The target is a heavy-metal-associated domain-containing protein from Bacillota.

Target sequence: MKRVIEVEGMCCKRCAERAERKLCLLDGVTGAKANFKKGIIFVETTLPDEALAACVTSAGFTVKAIRERRGIFS

Starting antibody, heavy and light variable domains: VH: QVQLQQSGTELVMPGASVKMSCKASGYTFKNSSIHWVKQRPGQGLEWIGSIEVKSGSTSHNEKFKGKATLTVDESSSTAYMQLSSLTSEDSAVYFCSRETPRSEIMDYWGQGTSVTVSS VL: DIVLTQSPAILSVSPGERVSFSCRASQNIQIFLHWYQQRTNESPRLIIKYANLLSSGIPSRFSGSGSGTDFTLSINSVESEDIADYYCQQNRSLPYTFGGGTKLELK

Computed backbone of the complex, before any changes:
Amino acid sequence: MKRVIEVEGMCCKRCAERAERKLCLLDGVTGAKANFKKGIIFVETTLPDEALAACVTSAGFTVKAIRERRGIFS
Amino acid sequence: QVQLQQSGTELVMPGASVKMSCKASGYTFKNSSIHWVKQRPGQGLEWIGSIEVKSGSTSHNEKFKGKATLTVDESSSTAYMQLSSLTSEDSAVYFCSRETPRSEIMDYWGQGTSVTVSS
Amino acid sequence: DIVLTQSPAILSVSPGERVSFSCRASQNIQIFLHWYQQRTNESPRLIIKYANLLSSGIPSRFSGSGSGTDFTLSINSVESEDIADYYCQQNRSLPYTFGGGTKLELK
């Protein structure tokens, strides 16, 4: 299941890499890719939204929203 | 507004069975799971098991397999737990609690059902 | 089963003091640790989710921290309404387990 996390405070490549590392260490996360210029993180996971939010918060960022990534025709 | 209303106090004989209820309101019951937790006087909290409303699928703490049977009636938004072969060790307060996909945590709890097994 | 060990068993503090509750897990539970408050004759109330997220409606004087095996719940200025038992709970592995609790009382 693919999720999109909108964040504040992820201002640089090092910040993006920190977010990705923290998320990928969680059991149930199979991929994470952050785009600091857009302030979003793409996550492949079965974990609930609030587990993802807690992880991102522990990395020093503020979570604005979490949503499911739509398919090809959305 | 989320509310879990549990059935009343049970005074029962050793060896009997008791079935208690947990009626949910204020949210979409179908998309949730109901957990059951035991608390003996002066002791902590012990997880019994859970039931997923939509599928009827259950998980049990191994300690309670054969003791606790979990069921749900989606049409009445009510979950049930039956305890069998009661002994004094079963005298406790039993809580139900809600879990939804957003958190996967026991976020709202019922008021508890007190069970006393007479000696 | 994952054992959660809470210490101390009892915390006695004056109003306005900062207090911290300890919960230690017998194995790595990452962030899958939650905190509950239980006042006398009440049901448990969720206060902290996933180690550090404040639950809805909980005063900001409560906070949580930690990951892995060591977790802390803190109240930065204790109020009389905070008198209760506090439990940590893990949902990383079945069966879900609770700590033994810490009783908060006022001097």
């Amino acid at each position: 299941m693919k999720r999109v996390i909108e964040v504040e405070g992820m201002c640089c490549k090092r910040c993006a890499e920190r977010a990705e590392r923290k998320l990928c260490l969680l059991d149930g996360v199979t991929g994470a890719k952050a785009n600091f210029k857009k302030g979003i993180i793409f996550v492949e996971t079965t974990l609930p939204d609030e587990a993802l939010a807690a992880c991102v918060t522990s990395a020093g960022f503020t979570v604005k929203a979490i949503r499911e990534r739509r398919g090809i025709f959305s | 507004q989320v509310q879990l209303q549990q059935s009343g106090t049970e005074l029962v004989m050793p060896g009997a069975s008791v079935k208690m209820s947990c009626k949910a309101s204020g949210y979409t019951f179908k998309n949730s799971s109901i957990h059951w937790v035991k608390q003996r006087p002066g002791q902590g909290l012990e997880w019994i098991g859970s039931i997923e409303v939509k599928s009827g699928s259950t998980s049990h703490n191994e300690k309670f397999k054969g003791k606790a049977t979990l069921t749900v009636d989606e049409s009445s938004s009510t979950a049930y737990m039956q305890l069998s072969s009661l002994t004094s060790e079963d005298s406790a307060v039993y809580f139900c609690s809600r879990e939804t996909p957003r958190s996967e945590i026991m976020d709202y709890w019922g008021q508890g059902t007190s069970v006393t097994v007479s000696s | 089963d994952i054992v959660l060990t809470q210490s101390p068993a009892i915390l006695s503090v004056s109003p306005g003091e900062r207090v911290s509750f300890s919960c230690r897990a017998s194995q790595n539970i990452q962030i899958f640790l939650h905190w509950y408050q239980q006042r006398t004759n009440e049901s448990p109330r969720l206060i902290i989710k996933y180690a550090n997220l404040l639950s809805s409606g909980i005063p900001s004087r409560f906070s949580g921290s930690g990951s892995g095996t060591d977790f802390t719940l803190s109240i930065n200025s204790v109020e009389s309404e905070d008198i209760a038992d506090y439990y940590c709970q893990q949902n990383r592995s079945l069966p879900y387990t609770f700590g033994g609790g810490t009783k908060l009382e006022l001097k």

Every structure and every binding outcome described here was computed, not measured in a laboratory.

The first step was the substitution light I31F, in CDR-L1 (residues are numbered sequentially along each chain). The isoleucine had packed against the target's L26, A51 and C55. The binder bearing I31F was predicted to engage the target less tightly than the running best did, so I31 stayed. The phenylalanine still reached L26 and C55, and added A54 and S58, but the neighboring light Q30 lost its side-chain hydrogen bonds to the backbone of the target's L25 and D27. The larger ring probably fitted this spot only by disturbing its neighbors.

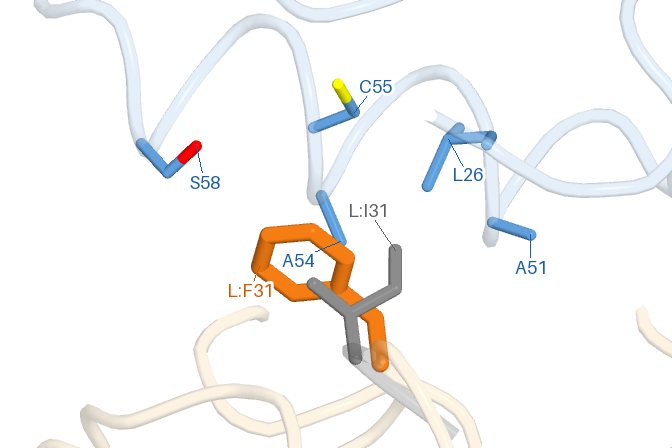
Light I31F with the target's L26, A51, A54, C55 and S58; the old side chain is gray, the new one orange and the target's residues blue. The close-ups each come from a single predicted structure, whose polar contacts are dashed; the text counts only contacts that most of the models share.

The second step moved to CDR-H3 with heavy E104R. The glutamate had packed against the target's P48. E104R in the binder was expected to raise affinity for the target, and it was carried forward. The arginine kept the P48 contact, so the contact list alone does not explain the gain. Charge may: the target's D49 and E50 lie close by, and a positive side chain should suit that acidic stretch better than a negative one.

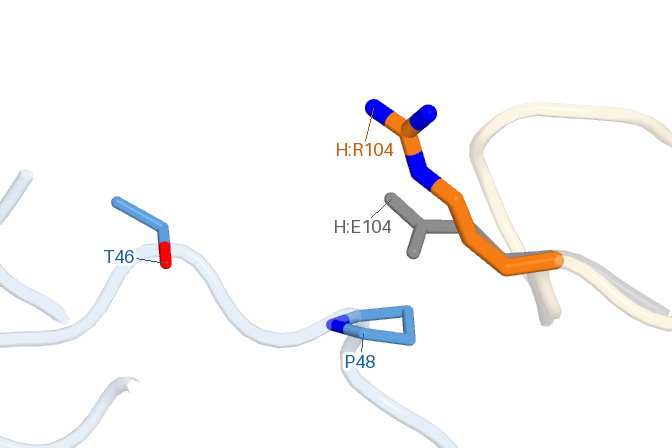
Heavy E104R beside the target's T46 and P48.

The third step paired two light-chain substitutions, I31L in CDR-L1 and S93R in CDR-L3. I31 made the contacts described above, while S93 had no steady contact with the target. In this binder, I31L/S93R was predicted to boost binding, and both changes joined the running best. L31 packed against the target's A54 and C55, and R93 formed a salt bridge with the target's D27. The new charge pairing is an attractive explanation, but the two changes came together, so neither can be given the credit.

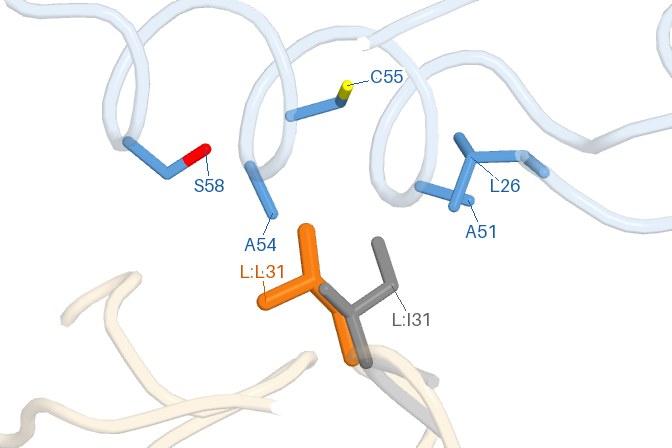
Light I31L, one of the two substitutions in this step, near the target's L26, A51, A54, C55 and S58.

Next came light R92K, also in CDR-L3. R92 formed a salt bridge with the target's D27, the same residue that R93 now engaged. With R92K, the overall complex was predicted to be about as tightly bound, and R92 was kept. K92 preserved the salt bridge to D27, although the one from R93 disappeared. Keeping a positive charge at position 92 was apparently enough in this version of the binder.

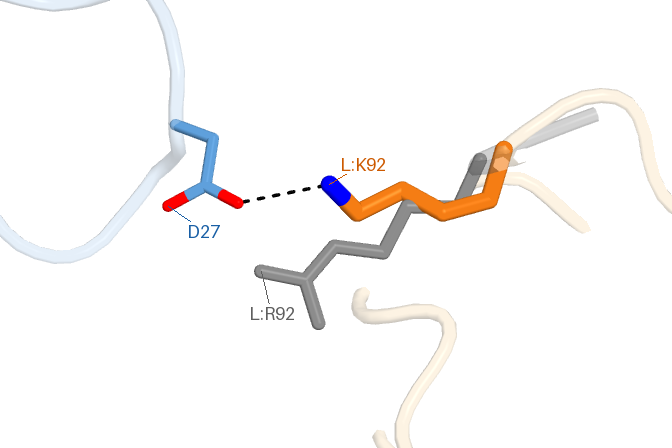
Light R92K facing the target's D27.

The fifth step was light Y50F in CDR-L2, which removes only a hydroxyl group. Y50 had packed against the target's E50, A51 and A54. Predicted outcome of Y50F: it destabilized the complex with the target, and Y50 stayed. F50 held on to E50 and A51 but not A54. Elsewhere, heavy R102 gained a salt bridge with the target's E68, while light Q30 lost its backbone hydrogen bonds and heavy R104 its P48 contact. The tyrosine's hydroxyl seems to matter, though the contacts do not show how.

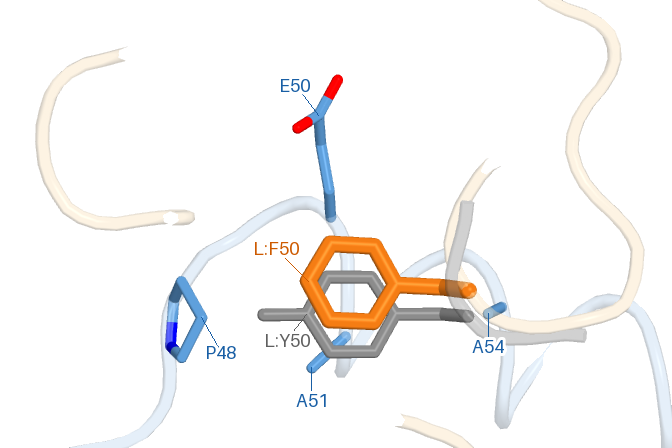
Light Y50F with the target's P48, E50, A51 and A54.

Heavy S103N followed, in CDR-H3. S103 sat at the edge of the interface, with only slight contact to the target's P48 and E50. The binder bearing S103N was predicted to engage the target about as tightly as the running best did, and S103 was retained. N103 touched the same two residues just as lightly, which fits a swap of one small polar side chain for another at the margin.

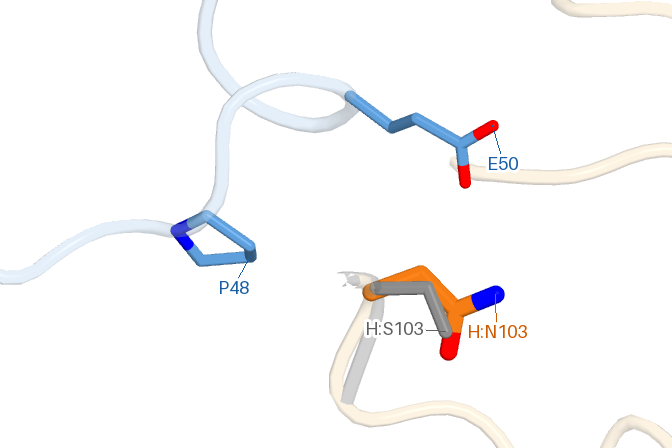
Heavy S103N near the target's P48 and E50.

The seventh step was light L53F in CDR-L2. L53 had packed against the target's E50, A53 and A54. L53F in the binder was expected to raise affinity for the target, and F53 entered the running best. The phenylalanine packed against E50 and A53, and light F32 in CDR-L1 picked up a contact with the target's D27. A broad aromatic side chain probably covers this part of the helix surface better than leucine.

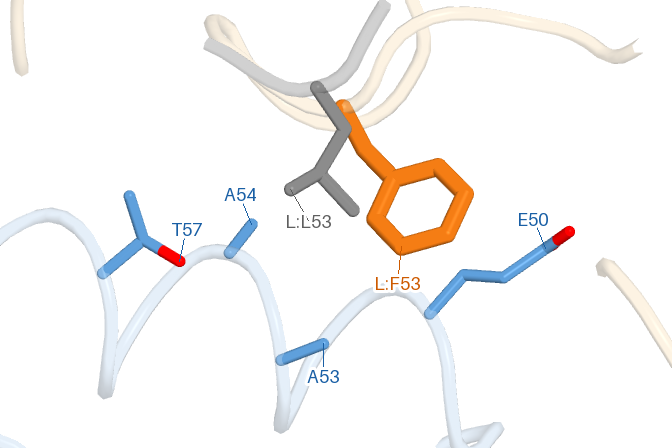
Light L53F against the target's E50, A53, A54 and T57.

Heavy R104K then revisited the CDR-H3 position changed earlier, where R104 packed against the target's P48. In this binder, R104K was predicted not to alter binding appreciably, so the arginine remained. K104 gave up the P48 contact and its side chain hydrogen-bonded to the backbone of the target's T46 instead. Either positive residue appears to serve here, in keeping with the idea that charge is what counts.

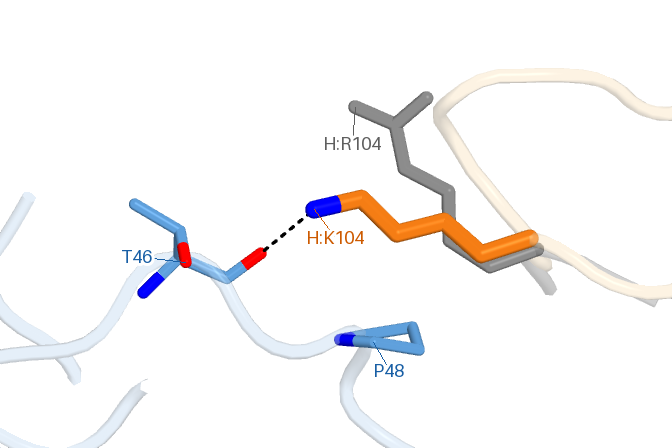
Heavy R104K with the target's T46 and P48.

The next step combined heavy K54R, in CDR-H2, with light R92Y, in CDR-L3. K54 had no steady contact with the target; R92 held its salt bridge to the target's D27. With K54R/R92Y, the overall complex was predicted to be far more loosely bound, and neither change was kept. R54 still made no steady contact. Y92 packed against D27 and hydrogen-bonded to it, but could not replace the salt bridge, and light F32 lost its own D27 contact. The contacts point toward position 92, though the pair alone cannot settle it.

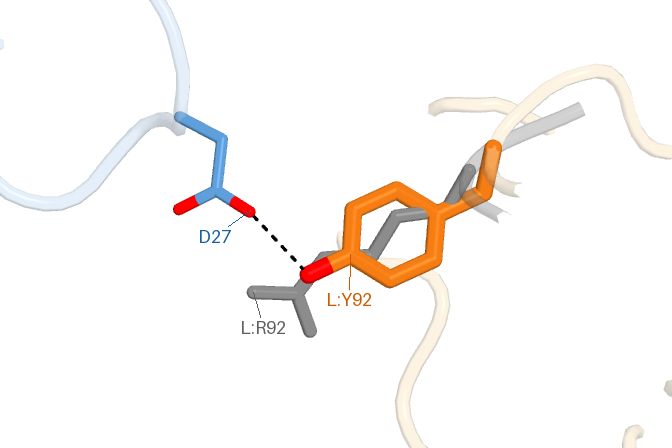
Light R92Y, shown from the pair K54R/R92Y, at the target's D27.

Light R92Y was then tried alone, with the same starting contact, the salt bridge from R92 to the target's D27. Predicted outcome of R92Y: it strongly destabilized the complex with the target, and R92 stayed. The new contacts matched those of the pair: Y92 packed against D27 and hydrogen-bonded to it, while F32 let go. So this substitution is enough by itself to produce a large predicted loss, probably because a neutral tyrosine cannot offer an acidic residue the charge that arginine does.

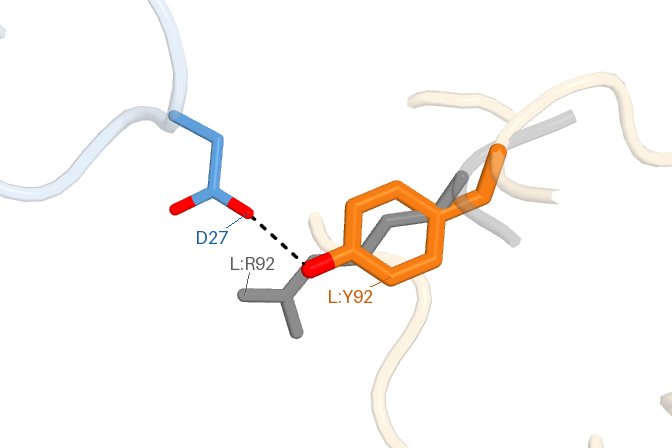
Light R92Y alone at the target's D27.

Another pair followed: heavy P101D in CDR-H3 and light F53L in CDR-L2. P101 only grazed the target's P48, while F53 packed against E50 and A53. The binder bearing P101D/F53L was predicted to engage the target far less tightly than the running best did, and both were dropped. D101 had no steady contact, L53 packed against E50 and A54, and light F32 lost D27. Losing the aromatic ring and adding a negative charge near an acidic stretch could both hurt; this pair does not divide the blame.

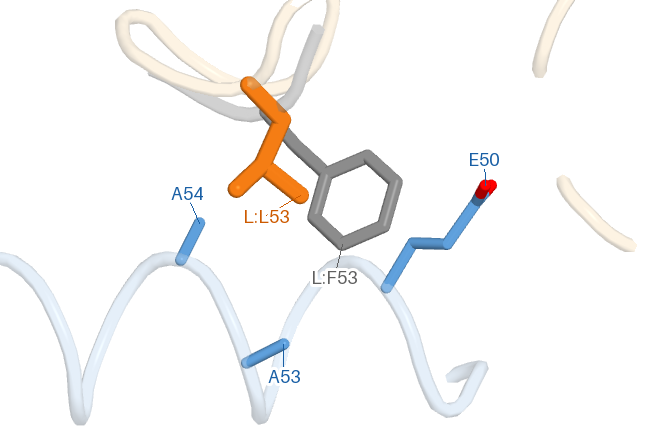
Light F53L, shown from the pair P101D/F53L, with the target's E50, A53 and A54.

The following step joined light L31M, in CDR-L1, to light K49R, in the framework. L31 packed against the target's A54 and C55; K49 packed against E50 and formed a salt bridge with it. L31M/K49R in the binder was expected to lower affinity for the target by a wide margin, so both original residues stayed. R49 kept both of its E50 interactions, while M31 shifted to L26 and A51. Light F32 lost D27 and light F53 lost A53. Methionine's more flexible chain may suit the spot poorly, but the effect of K49R was not isolated.

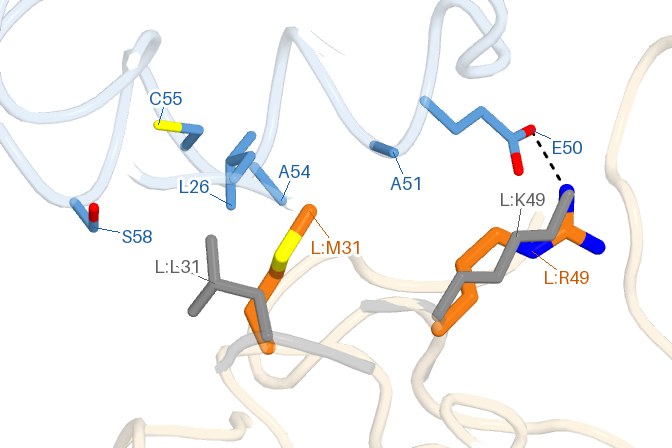
Light L31M and K49R with the target's L26, E50, A51, A54, C55 and S58.

Heavy E99D, in CDR-H3, shortened an acidic side chain that had no steady contact with the target. In this binder, E99D was predicted to leave binding about the same, and E99 was kept. D99 made no steady contact either, although light N52 gained a contact with the target's T57. A small change that preserves charge, away from the interface, would be expected to matter little.

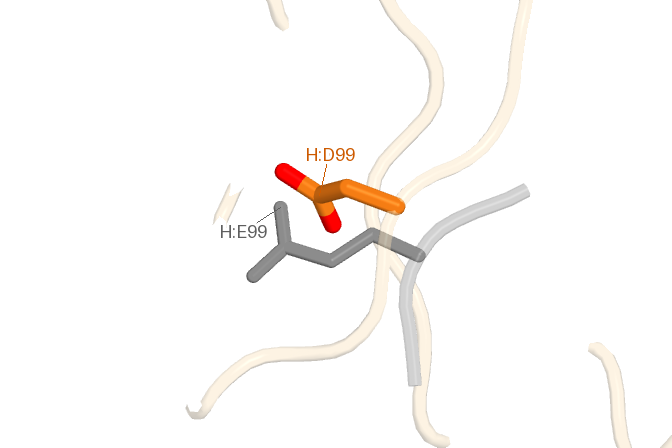
Heavy E99D, with no target residue close enough to be drawn.

Light R92K returned, now in a binder that also carried F53. R92 again began with its salt bridge to the target's D27. With R92K, the overall complex was predicted to be far more loosely bound, and the arginine stayed. K92 still formed the salt bridge, but R93 lost its own and light F32 lost its D27 contact. Charge alone was evidently not sufficient here. The same swap had made little difference before L53F, so its effect seems to depend on the surrounding binder, for reasons the contacts only partly show.

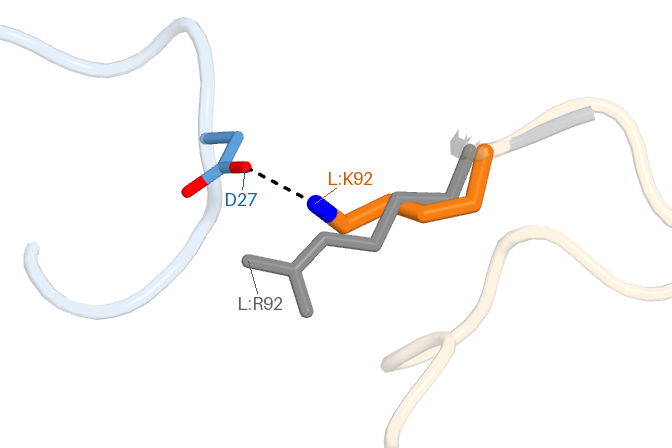
Light R92K at the target's D27, in the binder carrying F53.

Heavy E99D was next joined with light F53L. E99 had no steady contact, and F53 packed against the target's E50 and A53. Predicted outcome of E99D/F53L: it destabilized the complex with the target, and the running best was unchanged. L53 touched E50, A53 and A54, and heavy R102 gained backbone-to-backbone hydrogen bonds with D49 and E50, yet light F32 lost D27. Since E99D alone had made little difference, the loss probably lies mainly with giving up the aromatic ring at position 53.

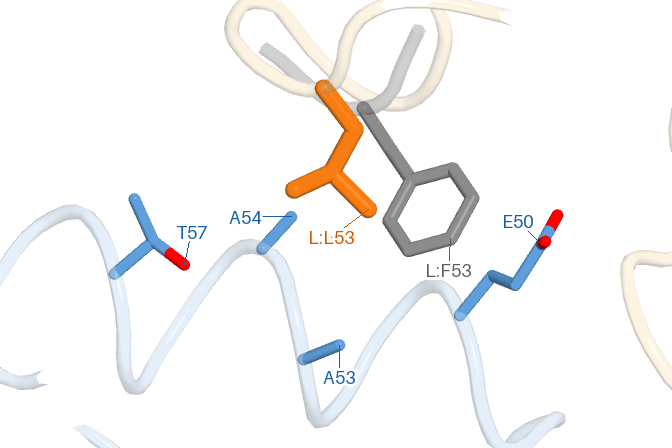
Light F53L, shown from the pair E99D/F53L, with the target's E50, A53, A54 and T57.

Heavy I34T, in CDR-H1, replaced a greasy residue that had no steady contact with the target. The binder bearing I34T was predicted to engage the target about as tightly as the running best did, and I34 was retained. T34 made no steady contact either, so the little-changed prediction fits a position away from the interface.

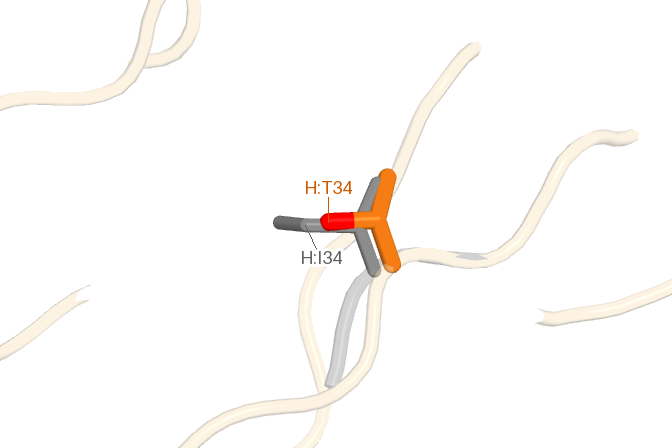
Heavy I34T, with no target residue close enough to be drawn.

Light Y50T returned to CDR-L2, where Y50 now packed against the target's P48, E50 and A51. Y50T in the binder was expected to lower affinity for the target drastically, and the tyrosine stayed. The model could not place T50 against the target reliably, so its contacts cannot be read. Threonine keeps a hydroxyl but has no ring, which suggests that the aromatic bulk is needed here.

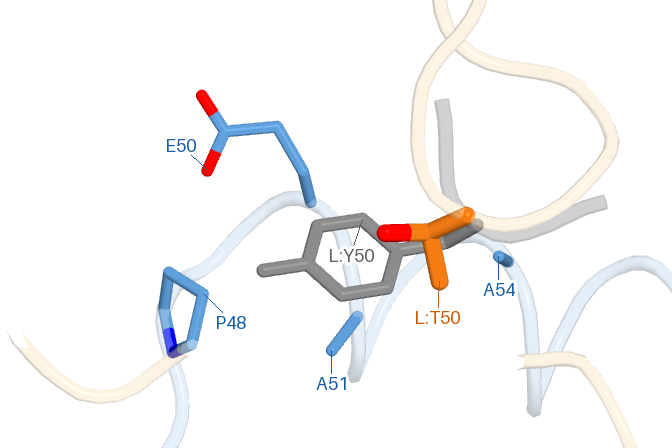
Light Y50T near the target's P48, E50, A51 and A54.

Then heavy P101D was paired with light R92Y. P101 made slight contact with the target's P48, and R92 held its salt bridge to D27. In this binder, P101D/R92Y was predicted to reduce binding severely, and neither was adopted. D101 had no steady contact, Y92 only skimmed D27, heavy R104 lost P48 and light F32 lost D27. R92Y alone had already produced a large loss, so what P101D added remains unknown.

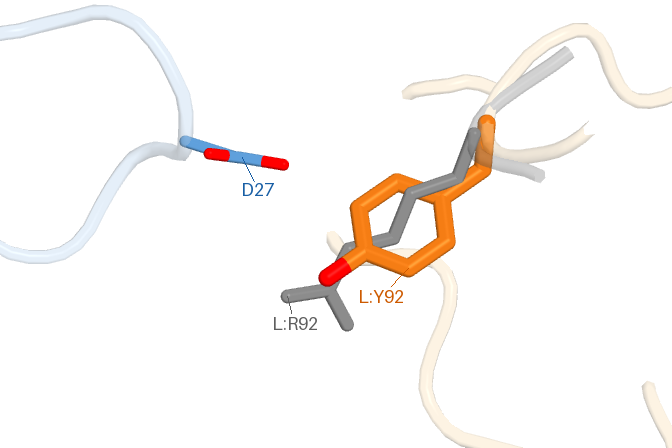
Light R92Y, shown from the pair P101D/R92Y, at the target's D27.

The overall best design is therefore the one carrying heavy E104R and light I31L, S93R and L53F, and it is predicted to bind far more tightly than the starting antibody.

Final design, heavy and light variable domains: VH: QVQLQQSGTELVMPGASVKMSCKASGYTFKNSSIHWVKQRPGQGLEWIGSIEVKSGSTSHNEKFKGKATLTVDESSSTAYMQLSSLTSEDSAVYFCSRETPRSRIMDYWGQGTSVTVSS VL: DIVLTQSPAILSVSPGERVSFSCRASQNIQLFLHWYQQRTNESPRLIIKYANFLSSGIPSRFSGSGSGTDFTLSINSVESEDIADYYCQQNRRLPYTFGGGTKLELK

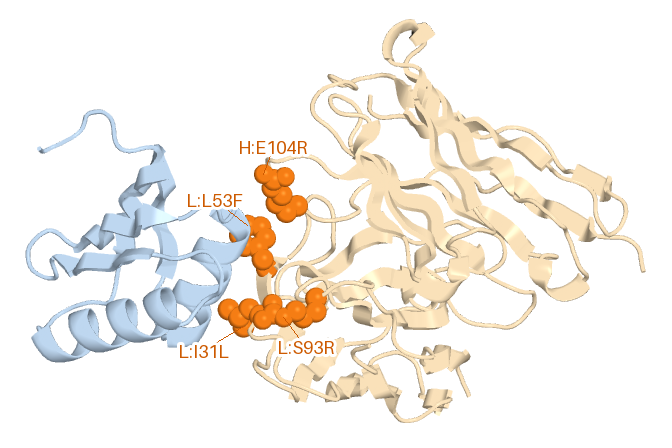
The whole final complex, with the target in pale blue, the binder in pale orange and the side chains that differ from the start as orange spheres.

What does this target want from a binder? The predictions favor a light chain that does most of the work. At light 92, facing the target's D27, they favor arginine: tyrosine was costly, and lysine was tolerated only before F53 was present. Arginine at light 93 can add a second salt bridge to D27, though its benefit was never separated from that of I31L. Light 50 wants tyrosine, with both its ring and its hydroxyl, against P48, E50 and A51. Light 53 favors phenylalanine over leucine. Light 31 seems to want a compact greasy residue such as leucine; phenylalanine did worse, and methionine failed alongside K49R, so that verdict is less certain.

On the heavy chain, position 104 favors a positive charge near P48, and arginine and lysine look interchangeable. Light K49 pairs with E50, and the side chains of light Q30 and N52 hydrogen-bond to the target's backbone; these contacts look worth keeping, although Q30 and N52 were never varied and K49 was never tested alone. Heavy 34, 99 and 103 tolerated the mild changes tried. What the predictions advise against is losing positive charge opposite D27, trimming the aromatic residues at light 50 and 53, and, more tentatively, placing an acidic residue at heavy 101.